The target, large ribosomal subunit protein bL21c from Cyanidium caldarium: MTNYAIVKASGRQLWFEPGKYYNINYVHANPGDKIIFYKVLLLKNTNSLLIGKPFVEKVEVHATILQHLKDKKITVFKMQAKKGTKKKKGYKTVLTKIKINCIHNHKK

The starting binder, a nanobody: AVQLQASGGGFVQPGGSLRLSCAASGFSDDSFGNNWFRQAPGKEREFVSEIREISGLITYADSVKGRFTISRDNSKNTVYLQMNSLRAEDTATYYCAKPDSDIYIVGSYDYWGQGTQVTVSS

A model of the two together, with the target as the first chain:
């Protein structure tokens, strides 16, 4: 059974498993930097489930920044009835790829 | 406005004690934690202690372990550093700092208090 944690970050709830990679909302940090998710809502271990009130004490999720990615954007294409006017709308979201190094539980 | 106010420094003899305070205002709840750093003249700033309010983790630099104790008064949003058995090498300006990120970036501190001077001398 795989350990995991649910954290609150950037207005979202994120499901993290140790050793896995995730693309999350941009984090203003450099590749190689270490980050910590400290608002842990829930921790599932092999033998236990800890539910935060609202956060689980003594638990942190440690990760490493790998790179920043520009998301592929889908161009929205509209033709207006009066004339063939093209409107090109593009959204660039910058994502940050991270690797979850571990879930630290410093006390039980 | 976010503010950190460090206080409690002073002059003390070796073996003496001081208690530093770092009062925070304007912060939202759920901040990552609070850190103490110090810097002696001509030296690089060094880590002293950290308390992570949400996770409850406390860390000390090896040089102060067993002599310094960090604590928090939640009702006053204030972090304390109790410094016992002070030595001449503890002489420095002490700073408190907090990160401002929803995700803590290790080593990144966005808010700093003004320093408070601690002088340990005979």
């Amino acid at each position: 059974m795989t350990n995991y944690a649910i954290v609150k970050a950037s207005g979202r709830q994120l499901w993290f498993e140790p050793g896995k990679y995730y693309n999350i909302n941009y984090v203003h940090a450099n590749p190689g930097d270490k980050i910590i998710f400290y608002k842990v809502l829930l921790l599932k271990n092999t033998n236990s489930l800890l539910i935060g009130k609202p956060f689980v004490e003594k638990v942190e999720v440690h990760a490493t920044i790998l790179q920043h990615l520009k998301d592929k954007k889908i161009t929205v294409f509209k033709m207006q009835a009066k004339k063939g006017t093209k409107k090109k709308k593009g959204y660039k979201t910058v994502l940050t790829k991270i690797k979850i190094n571990c879930i630290h539980n410093h006390k039980k | 406005a976010v503010q950190l106010q460090a206080s409690g420094g002073g002059f003390v003899q070796p073996g003496g004690s001081l208690r530093l305070s770092c009062a925070a205002s304007g912060f939202s709840d759920d901040s990552f934690g609070n850190n103490w750093f110090r810097q002696a003249p001509g030296k690089e700033r060094e880590f002293v202690s950290e308390i992570r309010e949400i996770s409850g983790l406390i860390t000390y630099a090896d040089s102060v372990k067993g002599r310094f104790t960090i604590s928090r008064d939640n009702s006053k949003n204030t972090v304390y550093l109790q410094m016992n058995s002070l030595r001449a090498e503890d002489t420095a300006t002490y700073y408190c700092a907090k990160p401002d990120s929803d995700i803590y970036i290790v080593g990144s501190y966005d808010y700093w208090g003004q320093g408070t001077q601690v002088t340990v001398s005979s």

The site centred on target strand K34 to F37 and the loop residues Y38 and K39. The binder's CDR3 paired backbone to backbone with that strand, CDR1 lay against Y38 and K39, and CDR2 reached target F55, K58 and E60. Numbering runs sequentially along each chain, without an antibody scheme. All structures and binding effects here were computed, not measured.

## Mutant 1: S55->N/L57->T

In the binder, S55 hydrogen-bonded to target K58 and E60, and L57 rested on target E60 and H106. Predicted binding worsened. N55 made neither hydrogen bond, and T57 touched only H106. Asparagine may have fitted less well than serine, and threonine may have lacked leucine's reach.

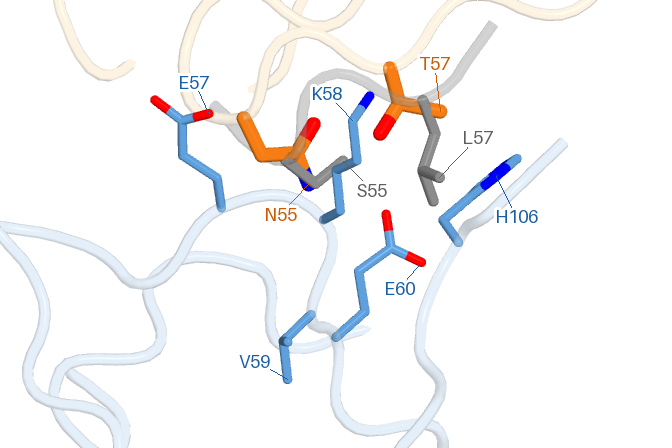
S55->N/L57->T near target K58, E60 and H106, with old side chains gray, new ones orange and target residues blue. Dashes in these pictures mark polar contacts in a single prediction; only those that persist from model to model count as bonds in the text.

## Mutant 2: F32->R/L57->Y

F32 packed against target Y38, and L57 against target E60 and H106. The mutant was computed to be affinity-reducing. Y57 kept both partners, but R32 only grazed Y38, suggesting that the aromatic contact mattered.

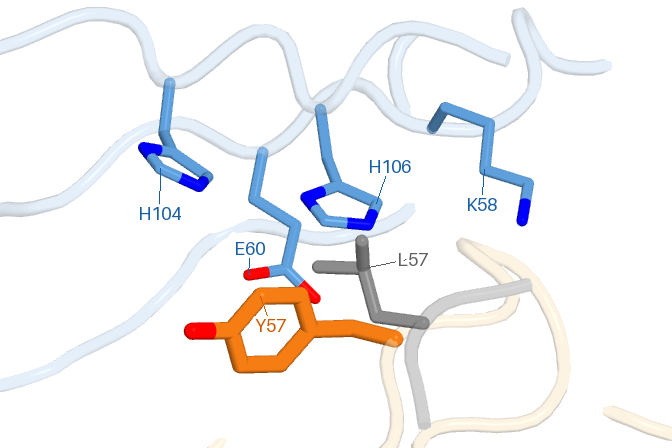
L57->Y beside target E60 and H106.

## Mutant 3: S55->Y/D102->N

S55 bonded to target K58 and E60, while D102 hydrogen-bonded to the target S10 backbone and formed a salt bridge with K39. Expected affinity was severely compromised. No reliable pose emerged, so tyrosine's bulk and the missing charge were only possible causes.

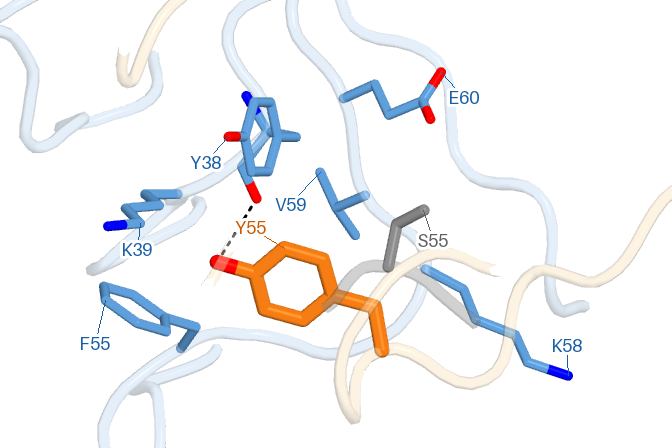
S55->Y near target K58 and E60.

## Mutant 4: D30->Q/I105->V/S108->K

D30 touched target K39, I105 lay on target V27, A29 and I35, and S108 had no stable partner. The predicted verdict was improved binding, and this mutant replaced the start as the working design.

Q30 made a backbone hydrogen bond with K39 and touched target F55, V105 kept A29 and I35, and K108 bonded to the target H28 backbone. Binder F32 also gained target I36. The longer polar side chains may have extended the interface enough to offset S55 losing target E60, although no substitution was tested alone.

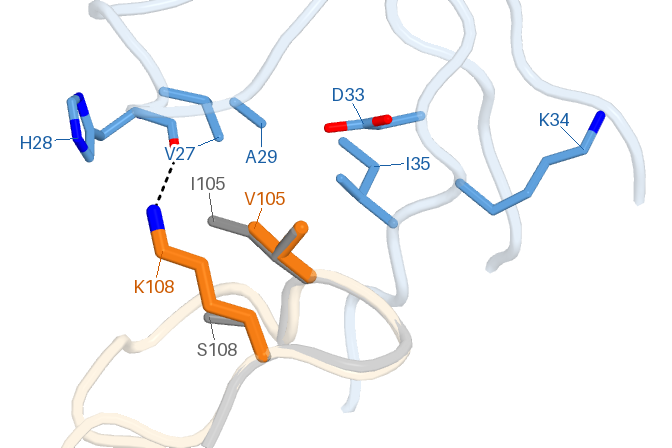
I105->V/S108->K near target H28, A29 and I35.

## Mutant 5: S101->G/I103->M

S101 made a backbone hydrogen bond with target Y38, and I103 sat against target A9, I35 and F37. The pair was modelled as affinity-enhancing and was carried forward. G101 kept the bond, so the serine side chain appeared dispensable. M103 traded A9 and I35 for target V27, and binder I54 gained target E57. These contacts did not reveal which substitution helped.

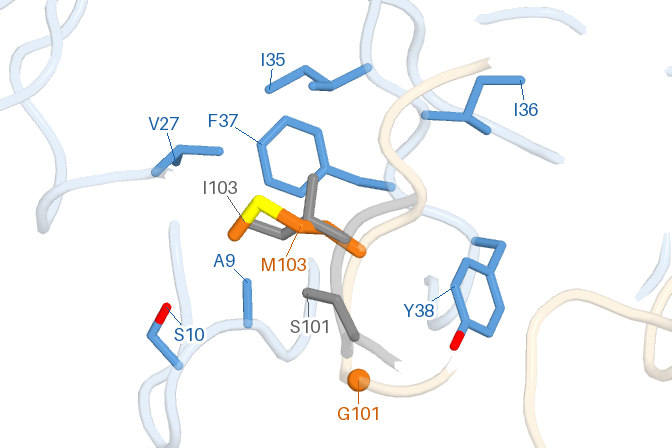
S101->G/I103->M near target V27, F37 and Y38.

## Mutant 6: G56->R/Y104->R/V106->A

G56 had no lasting contact. Y104 packed against target I36 and Y38, and V106 against target K34 and I36. Predicted affinity fell sharply. R56 gained a salt bridge with target E57 and the strand's backbone bonds survived, but neither R104 nor A106 packed against I36. Uncovering that hydrophobic side chain probably cost more than the ion pair returned.

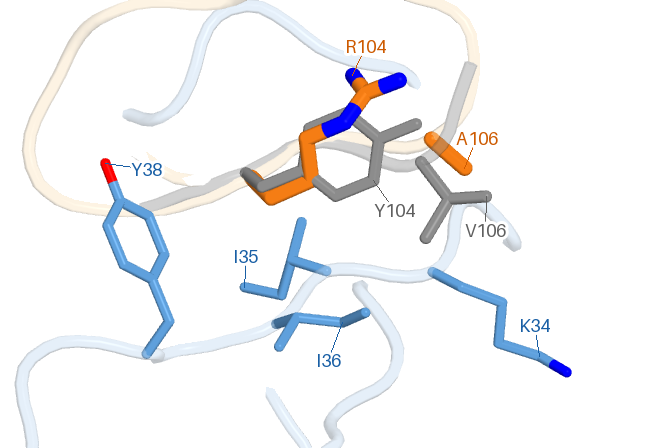
Y104->R/V106->A along target K34, I36 and Y38.

## Mutant 7: S31->V/G56->T/Y104->D

S31 brushed target Y38, G56 had no partner, and Y104 covered target I36 and Y38. Computed binding worsened greatly. V31 and T56 made little contact. D104 kept its backbone bond, but both it and binder F32 stopped packing against I36. A short, charged side chain seemed ill suited to this nonpolar patch.

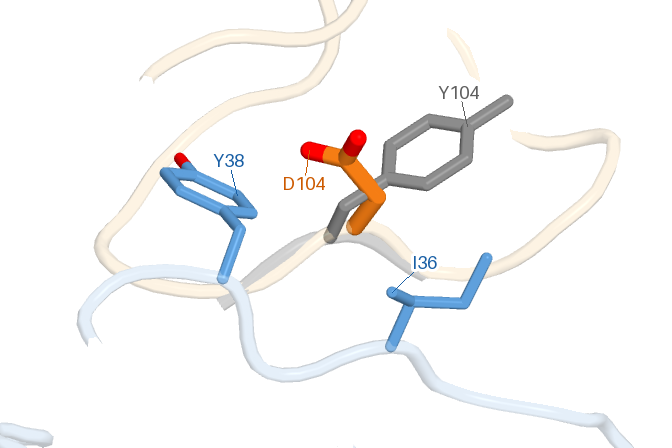
Y104->D beside target I36 and Y38.

## Mutant 8: I54->E/D102->I/K108->S

I54 lay on target Y38, F55 and E57, D102 paired with target K39, and binder K108 bonded to target H28. The prediction classed this mutant as strongly affinity-reducing. Its placement was too uncertain to assign contacts. Plausibly, E54 repelled E57, and isoleucine could not replace the salt bridge.

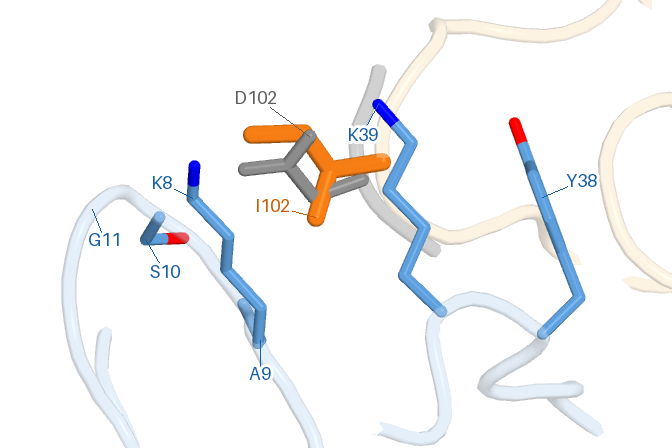
D102->I near target A9, S10 and K39.

## Mutant 9: S31->F/F32->V/Y104->V

S31 lightly touched target Y38, while F32 and Y104 both packed against target I36 and Y38. Modelled affinity was badly compromised. Both valines reached Y38 but lost their packing against I36, and F31 found no steady partner. Spanning the two target residues apparently took more than a small hydrophobic side chain.

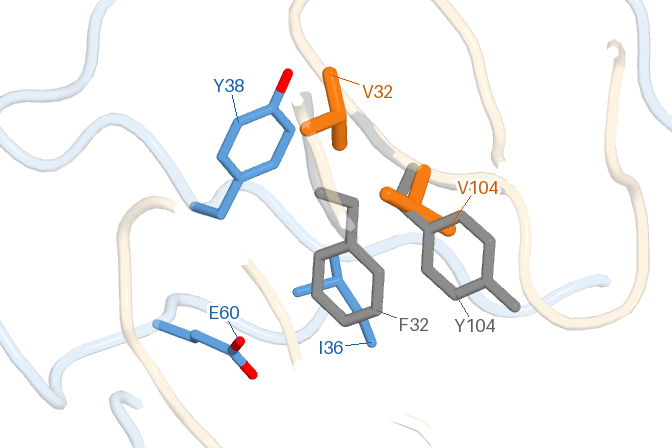
F32->V/Y104->V beside target I36 and Y38.

## Mutant 10: S55->G/L57->V/Y104->W

S55 had a backbone hydrogen bond with target K58, L57 touched target H106, and Y104 spanned target I36 and Y38. Binding was predicted to be much worse. G55 lost its bond, V57 kept H106, and W104 held I36 but left Y38. Binder F32 lost I36. A looser CDR2 or an oversized ring could have been responsible.

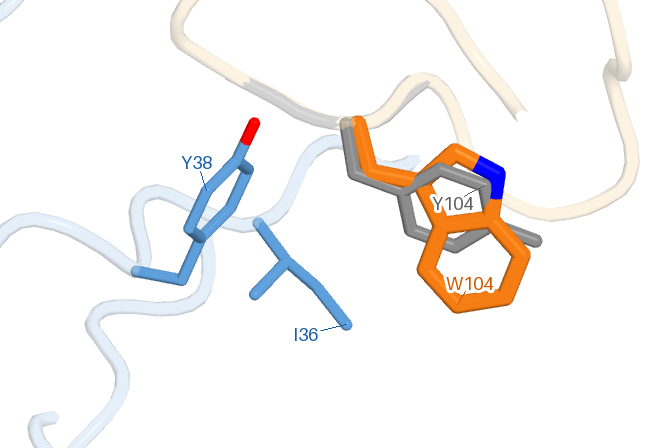
Y104->W beside target I36 and Y38.

## Mutant 11: D102->W/Y104->W

D102 touched target A9 and paired with K39, while Y104 lay over target I36 and Y38. The computed classification was strongly affinity-reducing. W102 spread across target A9, S10, L14, I24 and F37, and W104 kept tyrosine's partners. However, the salt bridge vanished and binder F32 again lost I36. The added packing apparently could not make up for these losses.

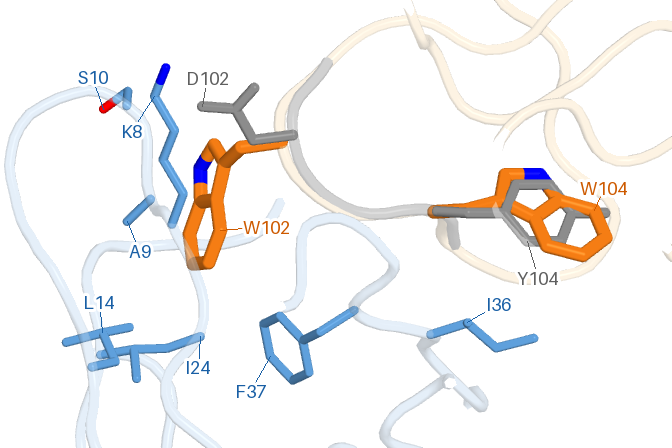
D102->W/Y104->W near target A9, L14, I24, I36 and F37.

## Mutant 12: I54->F/K108->Y

I54 contacted target Y38, F55 and E57, and binder K108 bonded to the target H28 backbone. Expected affinity dropped steeply. F54 gained a backbone bond with target K58 but left F55 and E57. Y108 met target A29 and D33, while binder V105 lost A29 and I35. The rings may have disturbed the seating of both loops.

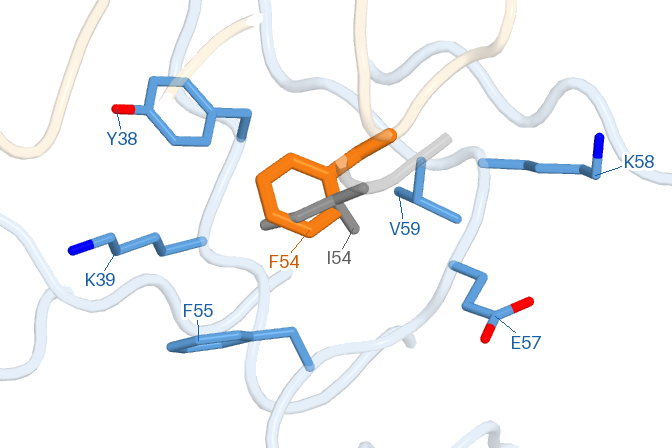
I54->F near target Y38, F55, E57 and K58.

## Mutant 13: D29->E/I54->Y/D102->R

D29 and D102 both formed salt bridges with target K39, and I54 sat on target Y38, F55 and E57. The modelled verdict was far weaker binding. E29 kept its bridge and Y54 exchanged E57 for K39, but R102 hardly met the target. Binder Q30 and F32 lost their backbone bonds. A positive charge beside K39 was a likely contributor.

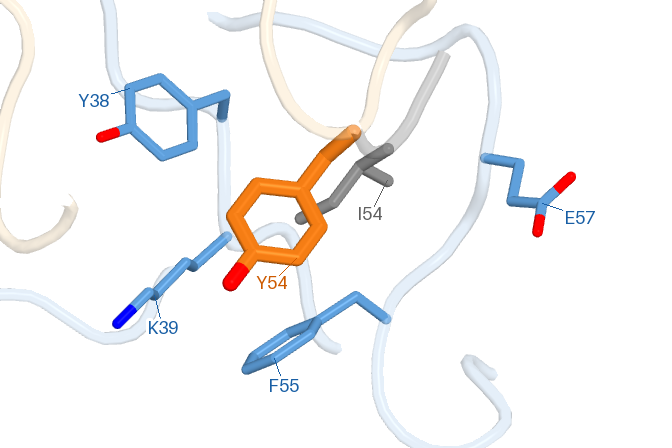
I54->Y near target Y38, K39 and F55.

## Mutant 14: S55->Y/V106->W

S55 bonded to target K58, while V106 paired with the target K34 backbone and touched I36. This mutant was predicted to be heavily affinity-reducing. No trustworthy arrangement of the complex was obtained, though either large ring could have crowded a spot that suited a compact residue.

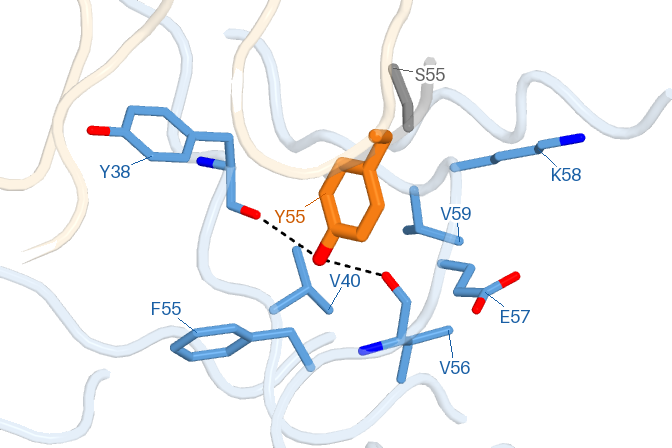
S55->Y near target F55, E57 and K58.

## Mutant 15: Q30->D/S55->T

Q30 and S55 made backbone hydrogen bonds with target K39 and K58, respectively. Computed affinity was severely compromised. D30 formed a salt bridge with K39 as binder D29 lost its own, and T55 bonded to target K58 and E60. Binder F32 lost target I36, and I54 lost target E57. This mixture of gains and losses did not readily explain so large a drop.

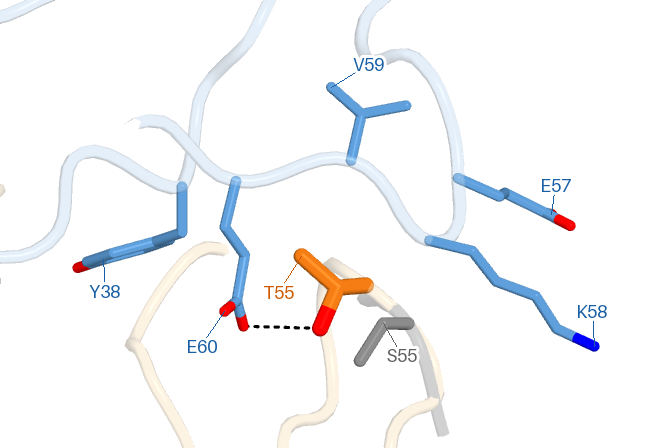
S55->T beside target K58 and E60.

## Mutant 16: R52->K/V105->M

R52 formed a salt bridge with target E60, and V105 nestled against target A29 and I35. Predicted binding worsened sharply, with no dependable pose to inspect. Lysine kept the charge but may have missed arginine's hydrogen-bonding geometry, or methionine may have been too long.

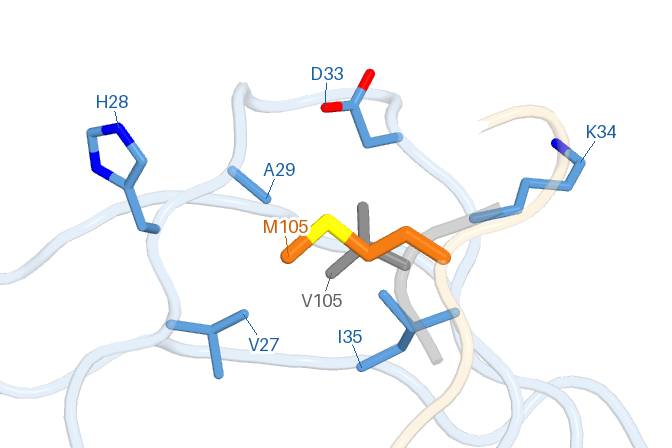
V105->M near target V27, A29 and I35.

## Mutant 17: R52->H/G56->Q

R52 paired with target E60, and G56 made no persistent contact. The mutant was modelled as strongly affinity-reducing. H52 offered E60 only a hydrogen bond, and Q56 skimmed target E57 and K58. Replacing an ion pair with a shorter, mostly neutral side chain probably contributed.

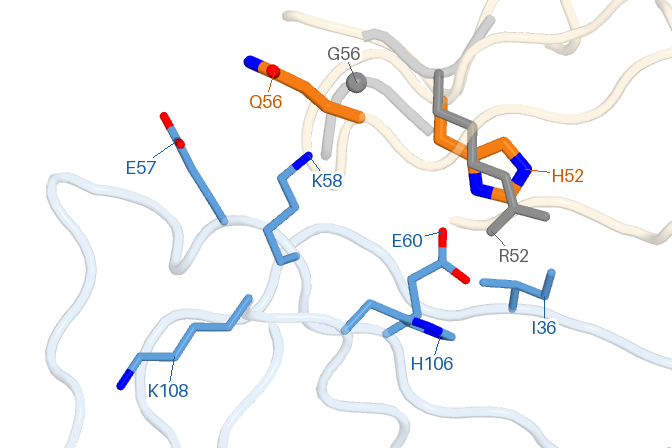
R52->H/G56->Q near target E57, K58 and E60.

## Mutant 18: I58->D/M103->I

Binder I58 had no stable contact, and M103 lay on target V27 and F37. Predicted affinity improved, making this the working design. I103 regained target A9 and I35 in place of V27, binder I54 gained target K39, and D58 still had no partner. Branched isoleucine may have fitted this hydrophobic patch better, but an indirect effect of D58 could not be excluded.

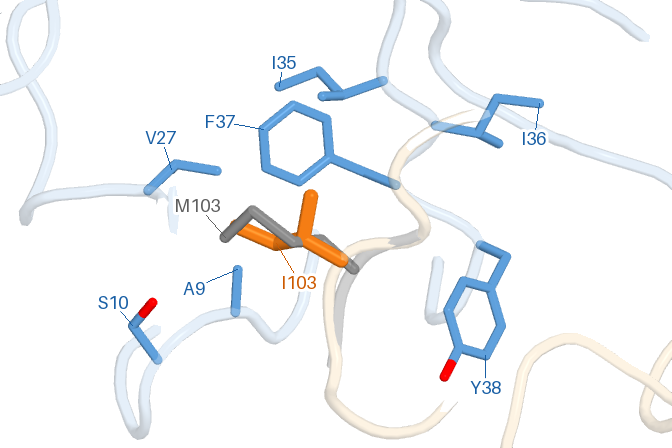
M103->I near target A9, V27, I35 and F37.

## The best design and the target's preferences

The best design overall: AVQLQASGGGFVQPGGSLRLSCAASGFSDQSFGNNWFRQAPGKEREFVSEIREISGLDTYADSVKGRFTISRDNSKNTVYLQMNSLRAEDTATYYCAKPDGDIYVVGKYDYWGQGTQVTVSS

It carried D30->Q/I58->D/S101->G/I105->V/S108->K and was predicted to bind far better than the start.

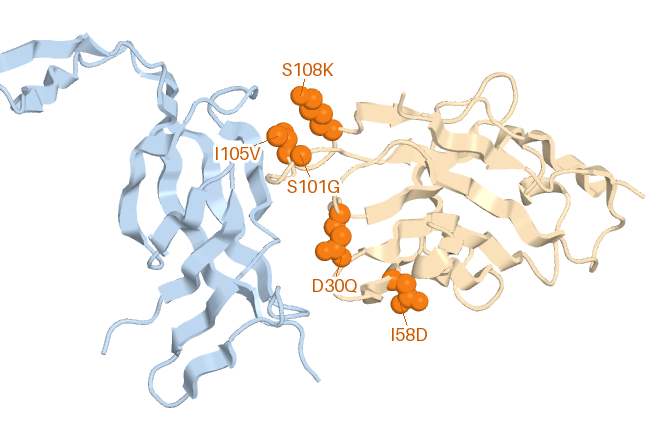
The final complex, with the target pale blue, the binder pale orange and side chains that differ from the start as orange spheres.

Because substitutions always came in groups, preferences at single positions remained inferences. The predictions favored a CDR3 paired with the target strand through the backbones of Y104 and V106, with binder F32, Y104 and V106 covering target I36 and the two rings also reaching Y38. They favored branched hydrophobic residues at binder positions 54, 103 and 105, serine at 55 and glutamine at 30. Complementary charges completed the interface: binder D29 and D102 faced target K39, and binder R52 faced target E60.

The predictions disfavored mutants that uncovered target I36, removed those salt bridges, or put bulkier rings at binder positions 54, 55, 104 or 106, even when new contacts appeared.